An arginine, set in a helix just ahead of a leucine and a phenylalanine, was the most distinctive residue of the site, placing a long, charged side chain beside a hydrophobic pair. It belonged to the target, a bacterial polymerase nucleotidyl transferase domain-containing protein. The binder was a 120-residue nanobody (VHH).

Target sequence: MVDIIEKHLSEIQQACRRFNVSRLEIFGSALSENFNPTSSDIDLLVEFKPLKQGQHADTYFGLLETMKRLFGRNVDLVMTTAIKNPYFLQEINNKKQVLYAA

Starting nanobody: DVQLVESGGGLVQPGGSLRLSCAASGDTSSIIAMGWYRQAPGKQRELVATITSSGYPNYADSVKGRFTISRDNAKNTVYLQMNSLRPEDTAVYYCNALGLPGPPGIEDYWGQGTLVTVSS

A model of the two together, with the target as the first chain:
Amino acid sequence: MVDIIEKHLSEIQQACRRFNVSRLEIFGSALSENFNPTSSDIDLLVEFKPLKQGQHADTYFGLLETMKRLFGRNVDLVMTTAIKNPYFLQEINNKKQVLYAA
Amino acid sequence: DVQLVESGGGLVQPGGSLRLSCAASGDTSSIIAMGWYRQAPGKQRELVATITSSGYPNYADSVKGRFTISRDNAKNTVYLQMNSLRPEDTAVYYCNALGLPGPPGIEDYWGQGTLVTVSS
């Protein structure tokens, strides 16, 4: 697990509990040899627990803002259901790591 | 329900040092990070440094290598050690705490500010 993630894991899991996340995973450059711990973007894949009607956007953006504030850098927060390309999804699934699972 | 009290500001010559303190009180259980922002006259408030509750720091590029943020969890207090101060560091420094009171919200708590003046 990338060092920046390990250092924030407690706060990441607290945020996941507060934002009704069922699963959070990291993928992309954070798992590559090219990751720059001071400047590289953080790519996260999220699944939420069932949310009340009308809460989806606020919950997504609340989690996104929280992660940006914790890491001090840009975060791409992707919902699994938004991925339409099956080859891209297969690549992500082959190289990702679980950070939180409720 | 969270109060933040800053101290340690003052007047200092260029190249000097100051140490800012921020003590948090009240319902601090939802706080996941604390830090410092600053606002110079006529400018927007900008991030200086943050530190997570587990102790991980982040710094603005303009202060890296000169400022150090640290945390005493037993006292719910964060510190900003400011070294090699420059006139452009002159600003009101505000303590901030990031809280997660419950979905979907985030909450920023702010102190009243402490003035740092760097001048000959």

All structures and outcomes were computed, not measured, with each effect drawn from a comparison of predicted interfaces. Numbering ran sequentially along each chain, not by an antibody scheme. Each step was built on and compared with the current lead, the best design up to that point.

The first step made the replacement L98N in the binder's CDR3. The starting design had no reliable placement on the target, so Leu98 had no assignable partners. In summary, predicted binding moved downward. The variant could not be placed either, leaving no contacts to explain the cost of trading a hydrophobic side chain for a polar amide. Leu98 stayed.

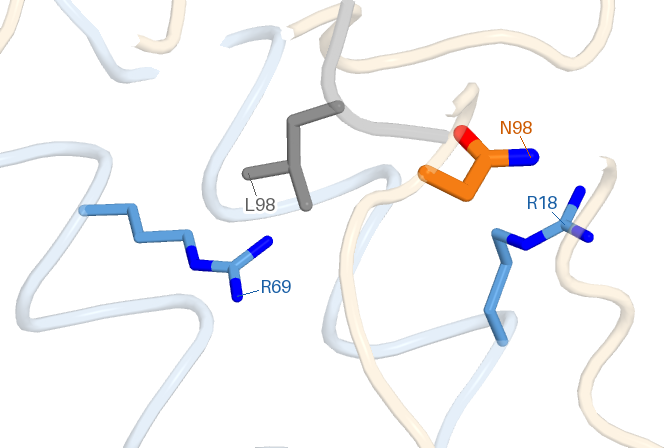
L98N is shown with target Arg18 and Arg69, the old side chain in gray, the new one in orange and the target's residues in blue. In every panel, a dashed line is a polar contact in that particular model; the text goes by what most predictions agree on, which may be fewer bonds.

The next step paired S30T in CDR1 with Y56D in CDR2, neither position having known contacts. The takeaway was that modelled binding deteriorated. The pose remained uncertain, and the effect of the added methyl group could not be separated from that of swapping a ring for an acid. Both were dropped.

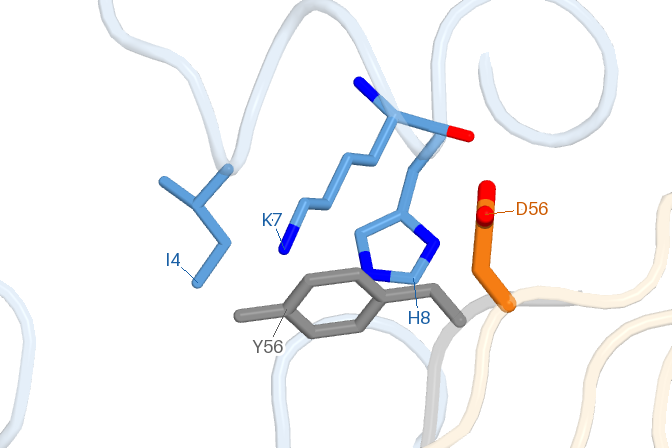
Y56D is shown with target Ile4, Lys7 and His8.

Y56I was then combined with D108R, a charge reversal in CDR3, again with no dependable picture of what the old residues touched. This pair was expected to weaken the complex. No trustworthy arrangement emerged to suggest why, and the starting design remained the current lead.

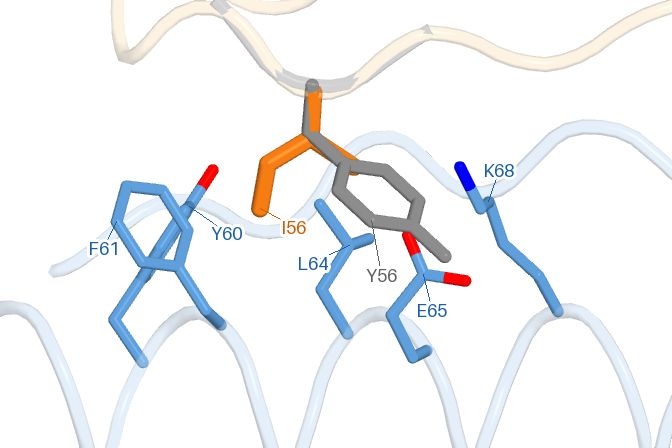
Y56I is shown with target Tyr60, Phe61, Leu64, Glu65 and Lys68, the old binder laid onto the new pose.

Y56V, made alone, put a small branched side chain in place of the same tyrosine, whose partners were still unknown. Predicted binding showed no clear movement in either direction. With both designs lacking a settled pose, this said little about the ring's value in a formed interface. The valine was not kept.

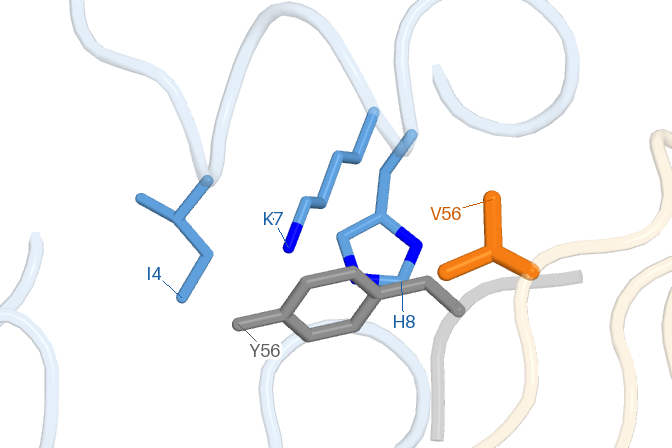
Y56V is shown with target Ile4, Lys7 and His8.

A33L enlarged a CDR1 alanine that had no assignable contacts. Here the takeaway was that predicted binding improved greatly. The nanobody now took a well-defined position, with its Leu33 against target Arg69. An arginine offers a hydrocarbon stem as well as a charged tip, and leucine probably supplied packing that alanine was too short to provide. As the sole replacement, A33L earned the credit, and this variant became the current lead.

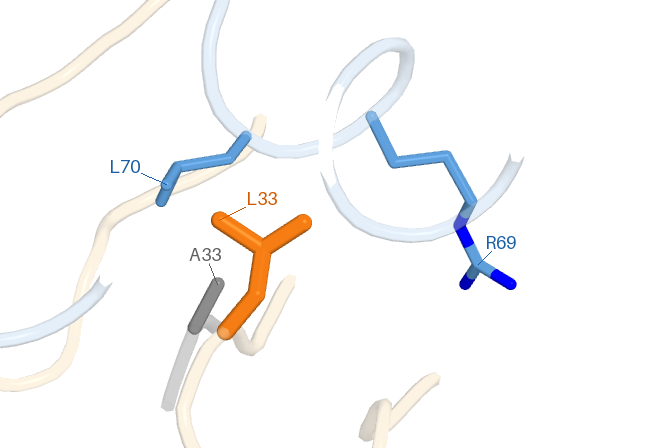
A33L is shown with target Arg69 and Leu70.

L100R and I106L came together in CDR3. Binder Leu100 had nestled among target Ala15, Arg18, Phe19 and Thr66, with a backbone hydrogen bond to Arg18, while binder Ile106 lay against target Gly62 and Glu65. The pair was expected to weaken the complex severely, and the defined pose was lost. An arginine at 100 plausibly forced a charge into a partly hydrophobic patch beside another arginine, although the altered branching at 106 may also have hurt. Neither was carried forward.

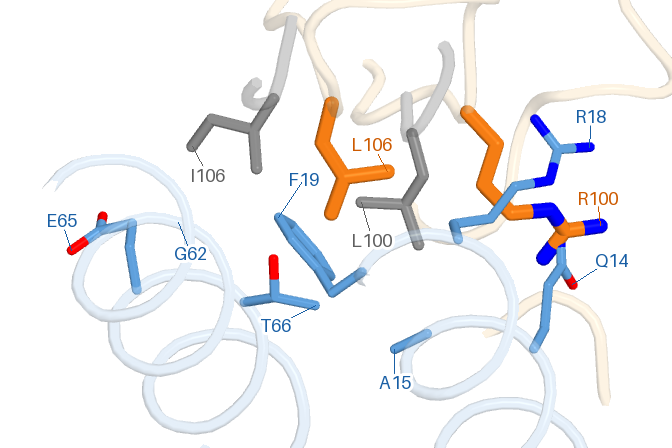
L100R and I106L are laid onto the earlier pose, with target Gln14, Ala15, Arg18, Phe19, Gly62, Glu65 and Thr66.

S53V and D108T altered two polar contacts: binder Ser53 had hydrogen-bonded to target Glu11, and binder Asp108 had formed a salt bridge with target Arg69. The direction of computed binding was downward. Val53, lacking a hydroxyl, only grazed Glu11, and Thr108 held Arg69 by a hydrogen bond without the charge pairing. Either loss could have been responsible, and new packing of binder Pro103 against target Arg18 did not compensate. The current lead stood.

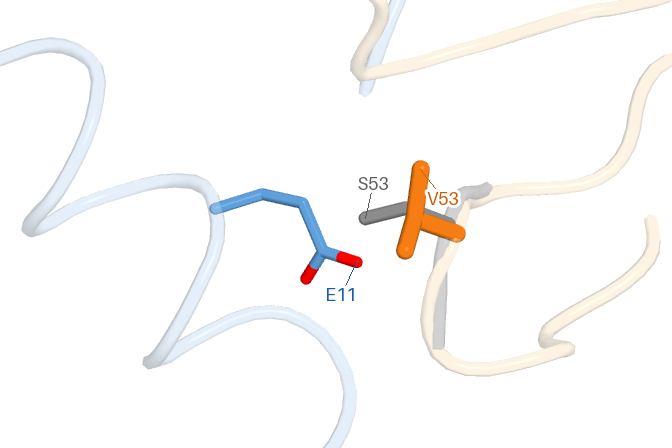
S53V is shown with target Glu11.

The following step joined Y56R with L98Y. Binder Tyr56 had rested on target Lys7 and His8, and binder Leu98 on target Arg69. The upshot was that predicted binding deteriorated sharply. The variant had no reliable pose, so any cause was conjecture: Arg56 may have been repelled by Lys7, or the hydroxyl of Tyr98 may have fitted poorly. Both were discarded.

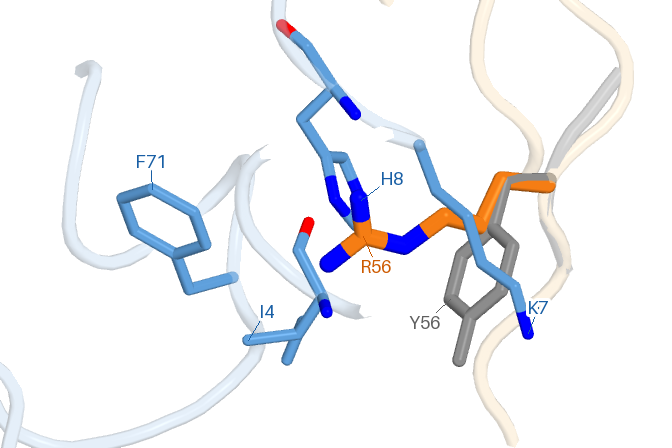
Y56R is laid onto the earlier pose, with target Ile4, Lys7, His8 and Phe71.

I32S and S54N were tried next. Binder Ile32 had leaned on target Gln14, and binder Ser54 had held target Glu11 through backbone and side-chain hydrogen bonds. These replacements were predicted to leave the complex much weaker. The nanobody again lost its settled position. Serine at 32 may have removed useful hydrophobic bulk, or the longer asparagine at 54 may have upset the bonding around Glu11. The current lead was unchanged.

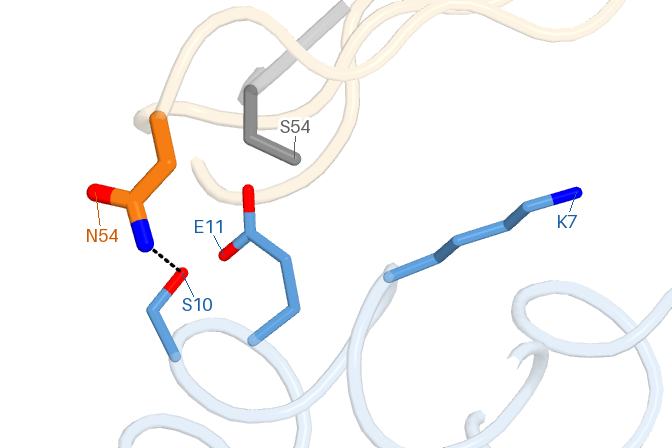
S54N is shown with target Lys7, Ser10 and Glu11.

L98F, on its own, put an aromatic ring where the binder's leucine had met target Arg69. In sum, modelled binding went neither up nor down appreciably. Phe98 kept that contact and also reached target Thr66, suggesting room for a larger hydrophobic group but little reward for it. Leucine was retained.

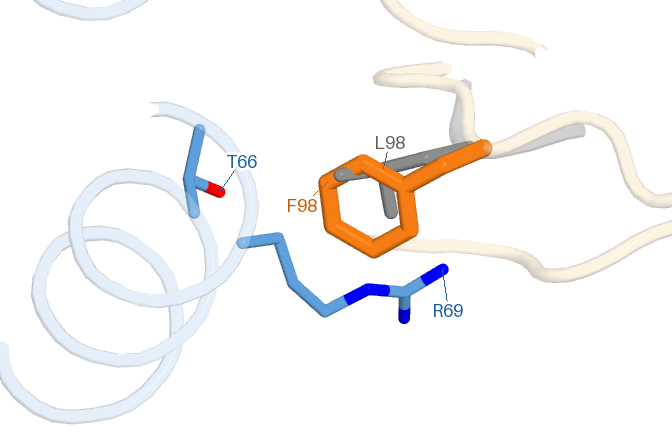
L98F is shown with target Thr66 and Arg69.

T52S and N58Q were conservative replacements in CDR2. Binder Thr52 had hydrogen-bonded to target Glu11 and sat against both Glu11 and Leu70, while binder Asn58 merely brushed target Leu70, Phe71 and Gly72. The takeaway for this pair was that predicted binding improved. Ser52 still touched Glu11 but lost the hydrogen bond, whereas Gln58 bonded to the target backbone at Leu70 and Gly72. Elsewhere, binder Ile32 gained packing with Glu11, Ser54 a hydrogen bond to target Ser10, and Pro103 packing with target Arg18. Glutamine's extra methylene probably brought its amide within reach of the backbone, though neither replacement was tested alone. Both entered the current lead.

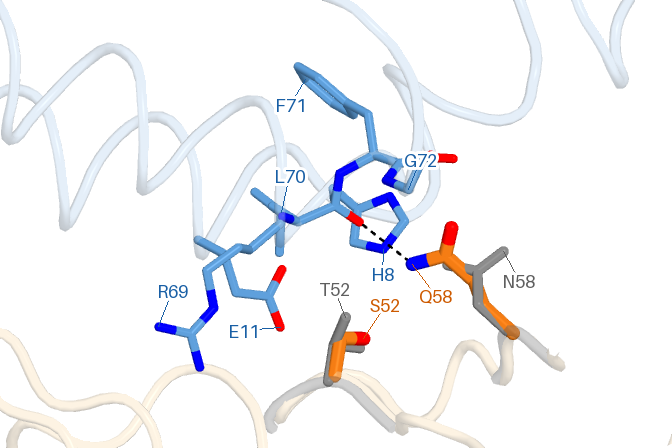
T52S and N58Q are shown with target His8, Glu11, Arg69, Leu70, Phe71 and Gly72.

G102E and P103G changed the middle of CDR3, where Gly102 had skimmed target Arg18 and Pro103 had pressed against target Arg18 and Asn20. They were expected to leave the strength of the complex about the same. Both new residues made only glancing contact with Arg18, and packing on target Gln14 passed from binder Ile32 to Leu100. The proline's contacts may have mattered little, or the glutamate may have offset their loss. The pair was set aside.

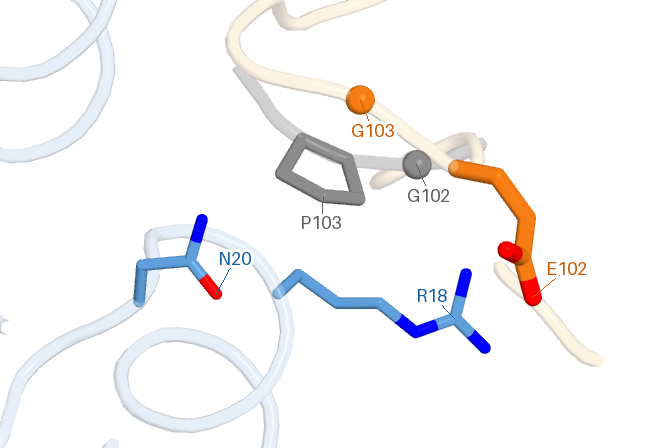
G102E and P103G are shown with target Arg18 and Asn20.

G102E was then paired with P101L. Binder Pro101 and Gly102 had each been at the fringe of target Arg18. For predicted binding, the direction was upward. Leu101 remained peripheral, but Glu102 now lay against Arg18, with no salt bridge seen. Binder Leu100 added target Gln14, Pro104 exchanged target Asp58 for Phe19, and Pro103 left Arg18. Removing a rigid proline may have let the loop resettle, with the acid near a positive charge, but the contributions were not isolated. Both replacements joined the current lead.

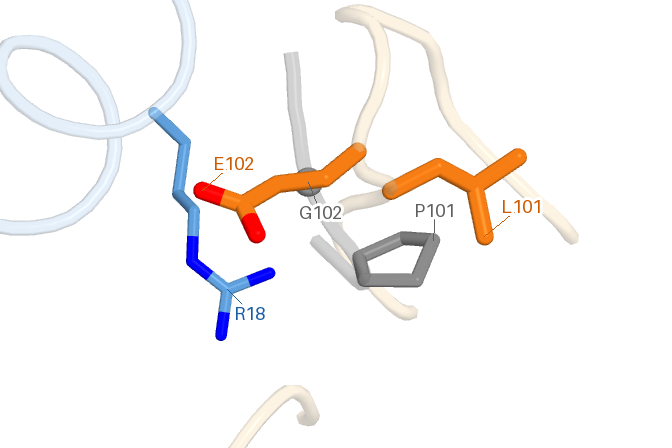
P101L and G102E are shown with target Arg18.

L98F returned on this background, in which binder Leu98 still contacted target Arg69. The takeaway was that computed binding held steady. The ring spread across target Glu65, Thr66 and Arg69, so a broader footprint again brought no evident benefit, perhaps because leucine already supplied the useful packing. It was not adopted.

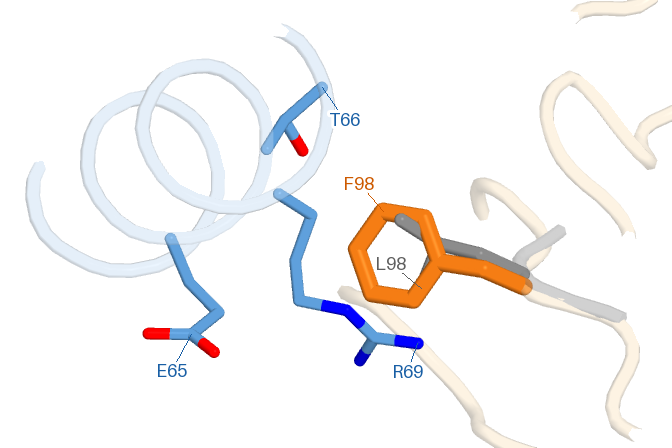
L98F is shown with target Glu65, Thr66 and Arg69.

Another step combined L98F with P103G. Binder Leu98 sat against target Arg69, and Pro103 by now only grazed target Gln55. The combination was predicted to leave the complex about as strong as before. Phe98 met Thr66 and Arg69, and Gly103 had no lasting partner. Binder Ile32 and Glu102 lost their packing on target Gln14 and Arg18, respectively. Gains and losses may have cancelled, and the current lead stayed.

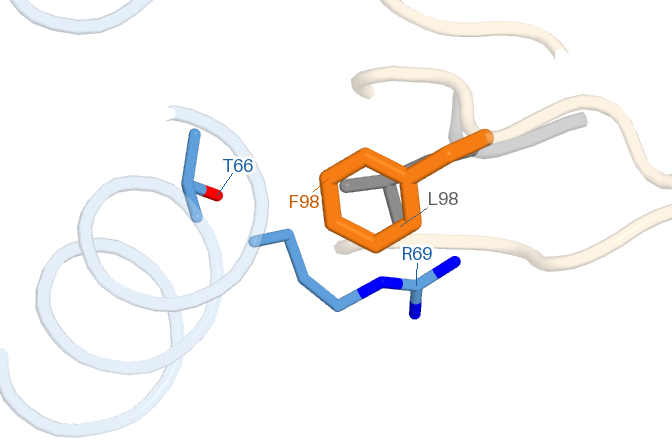
L98F is shown with target Thr66 and Arg69.

T28I replaced a CDR1 threonine that had no consistent contact with the target. In summary, predicted binding was essentially unmoved. Ile28 found no partner either, probably because the position lay outside the interface, and threonine was kept.

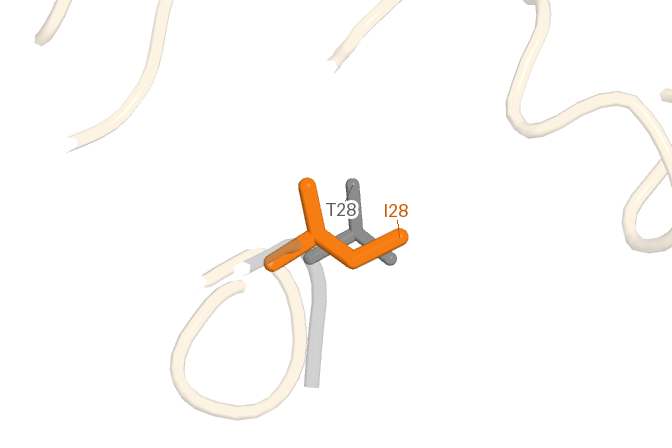
T28I is shown, with no target residue near enough to be drawn.

The best design overall carried A33L, T52S, N58Q, P101L and G102E. It had a confidently modelled interface and was predicted to bind far better than the start.

Final nanobody: DVQLVESGGGLVQPGGSLRLSCAASGDTSSIILMGWYRQAPGKQRELVATISSSGYPQYADSVKGRFTISRDNAKNTVYLQMNSLRPEDTAVYYCNALGLLEPPGIEDYWGQGTLVTVSS

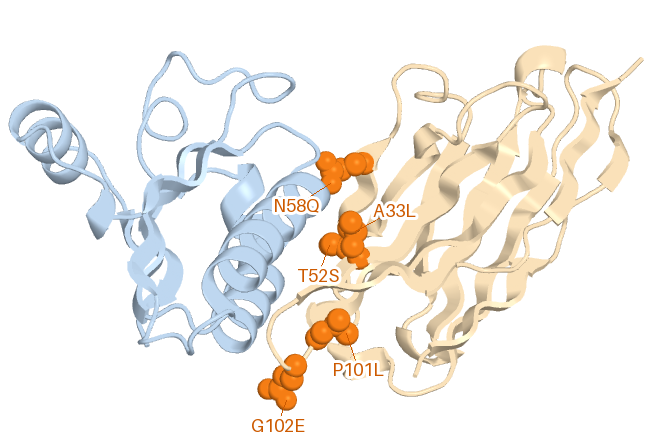
The whole final complex is shown with the target in pale blue, the binder in pale orange and the side chains that differ from the start as orange spheres.

The predictions favored a binder that surrounded target Arg69 with both hydrophobic and polar partners. Leucine at binder position 33 was the only replacement shown to help on its own. It was accompanied by a hydrogen bond from Asn96, a salt bridge from Asp108 and a hydrophobic side chain at 98, where phenylalanine did no better than leucine. In CDR2, the favored design presented small serines at 52, 53 and 54 to target Glu11, Tyr56 to target Lys7, and a glutamine at 58 long enough to reach the backbone of target Leu70. Binder Ile32 covered target Gln14, while Leu100 lay among Gln14, Ala15, Arg18 and Phe19. The rest of CDR3 fared best with Leu101 and Glu102 together, Pro104 against target Phe19 and Thr59, and Ile106 against target Gly62 and Glu65.

The predictions disfavored variants that put arginine at binder position 56 or 100, near the target's own positive charges, as well as those that shrank Ile32, replaced Ser53 or Ser54, or removed the charge at 108. Each of those warnings came from paired replacements, so none fixed the blame on one residue. Asparagine at 98 was disfavored alone, though only before a pose had formed, and the replacements tried at 28 and 103 offered no predicted gain.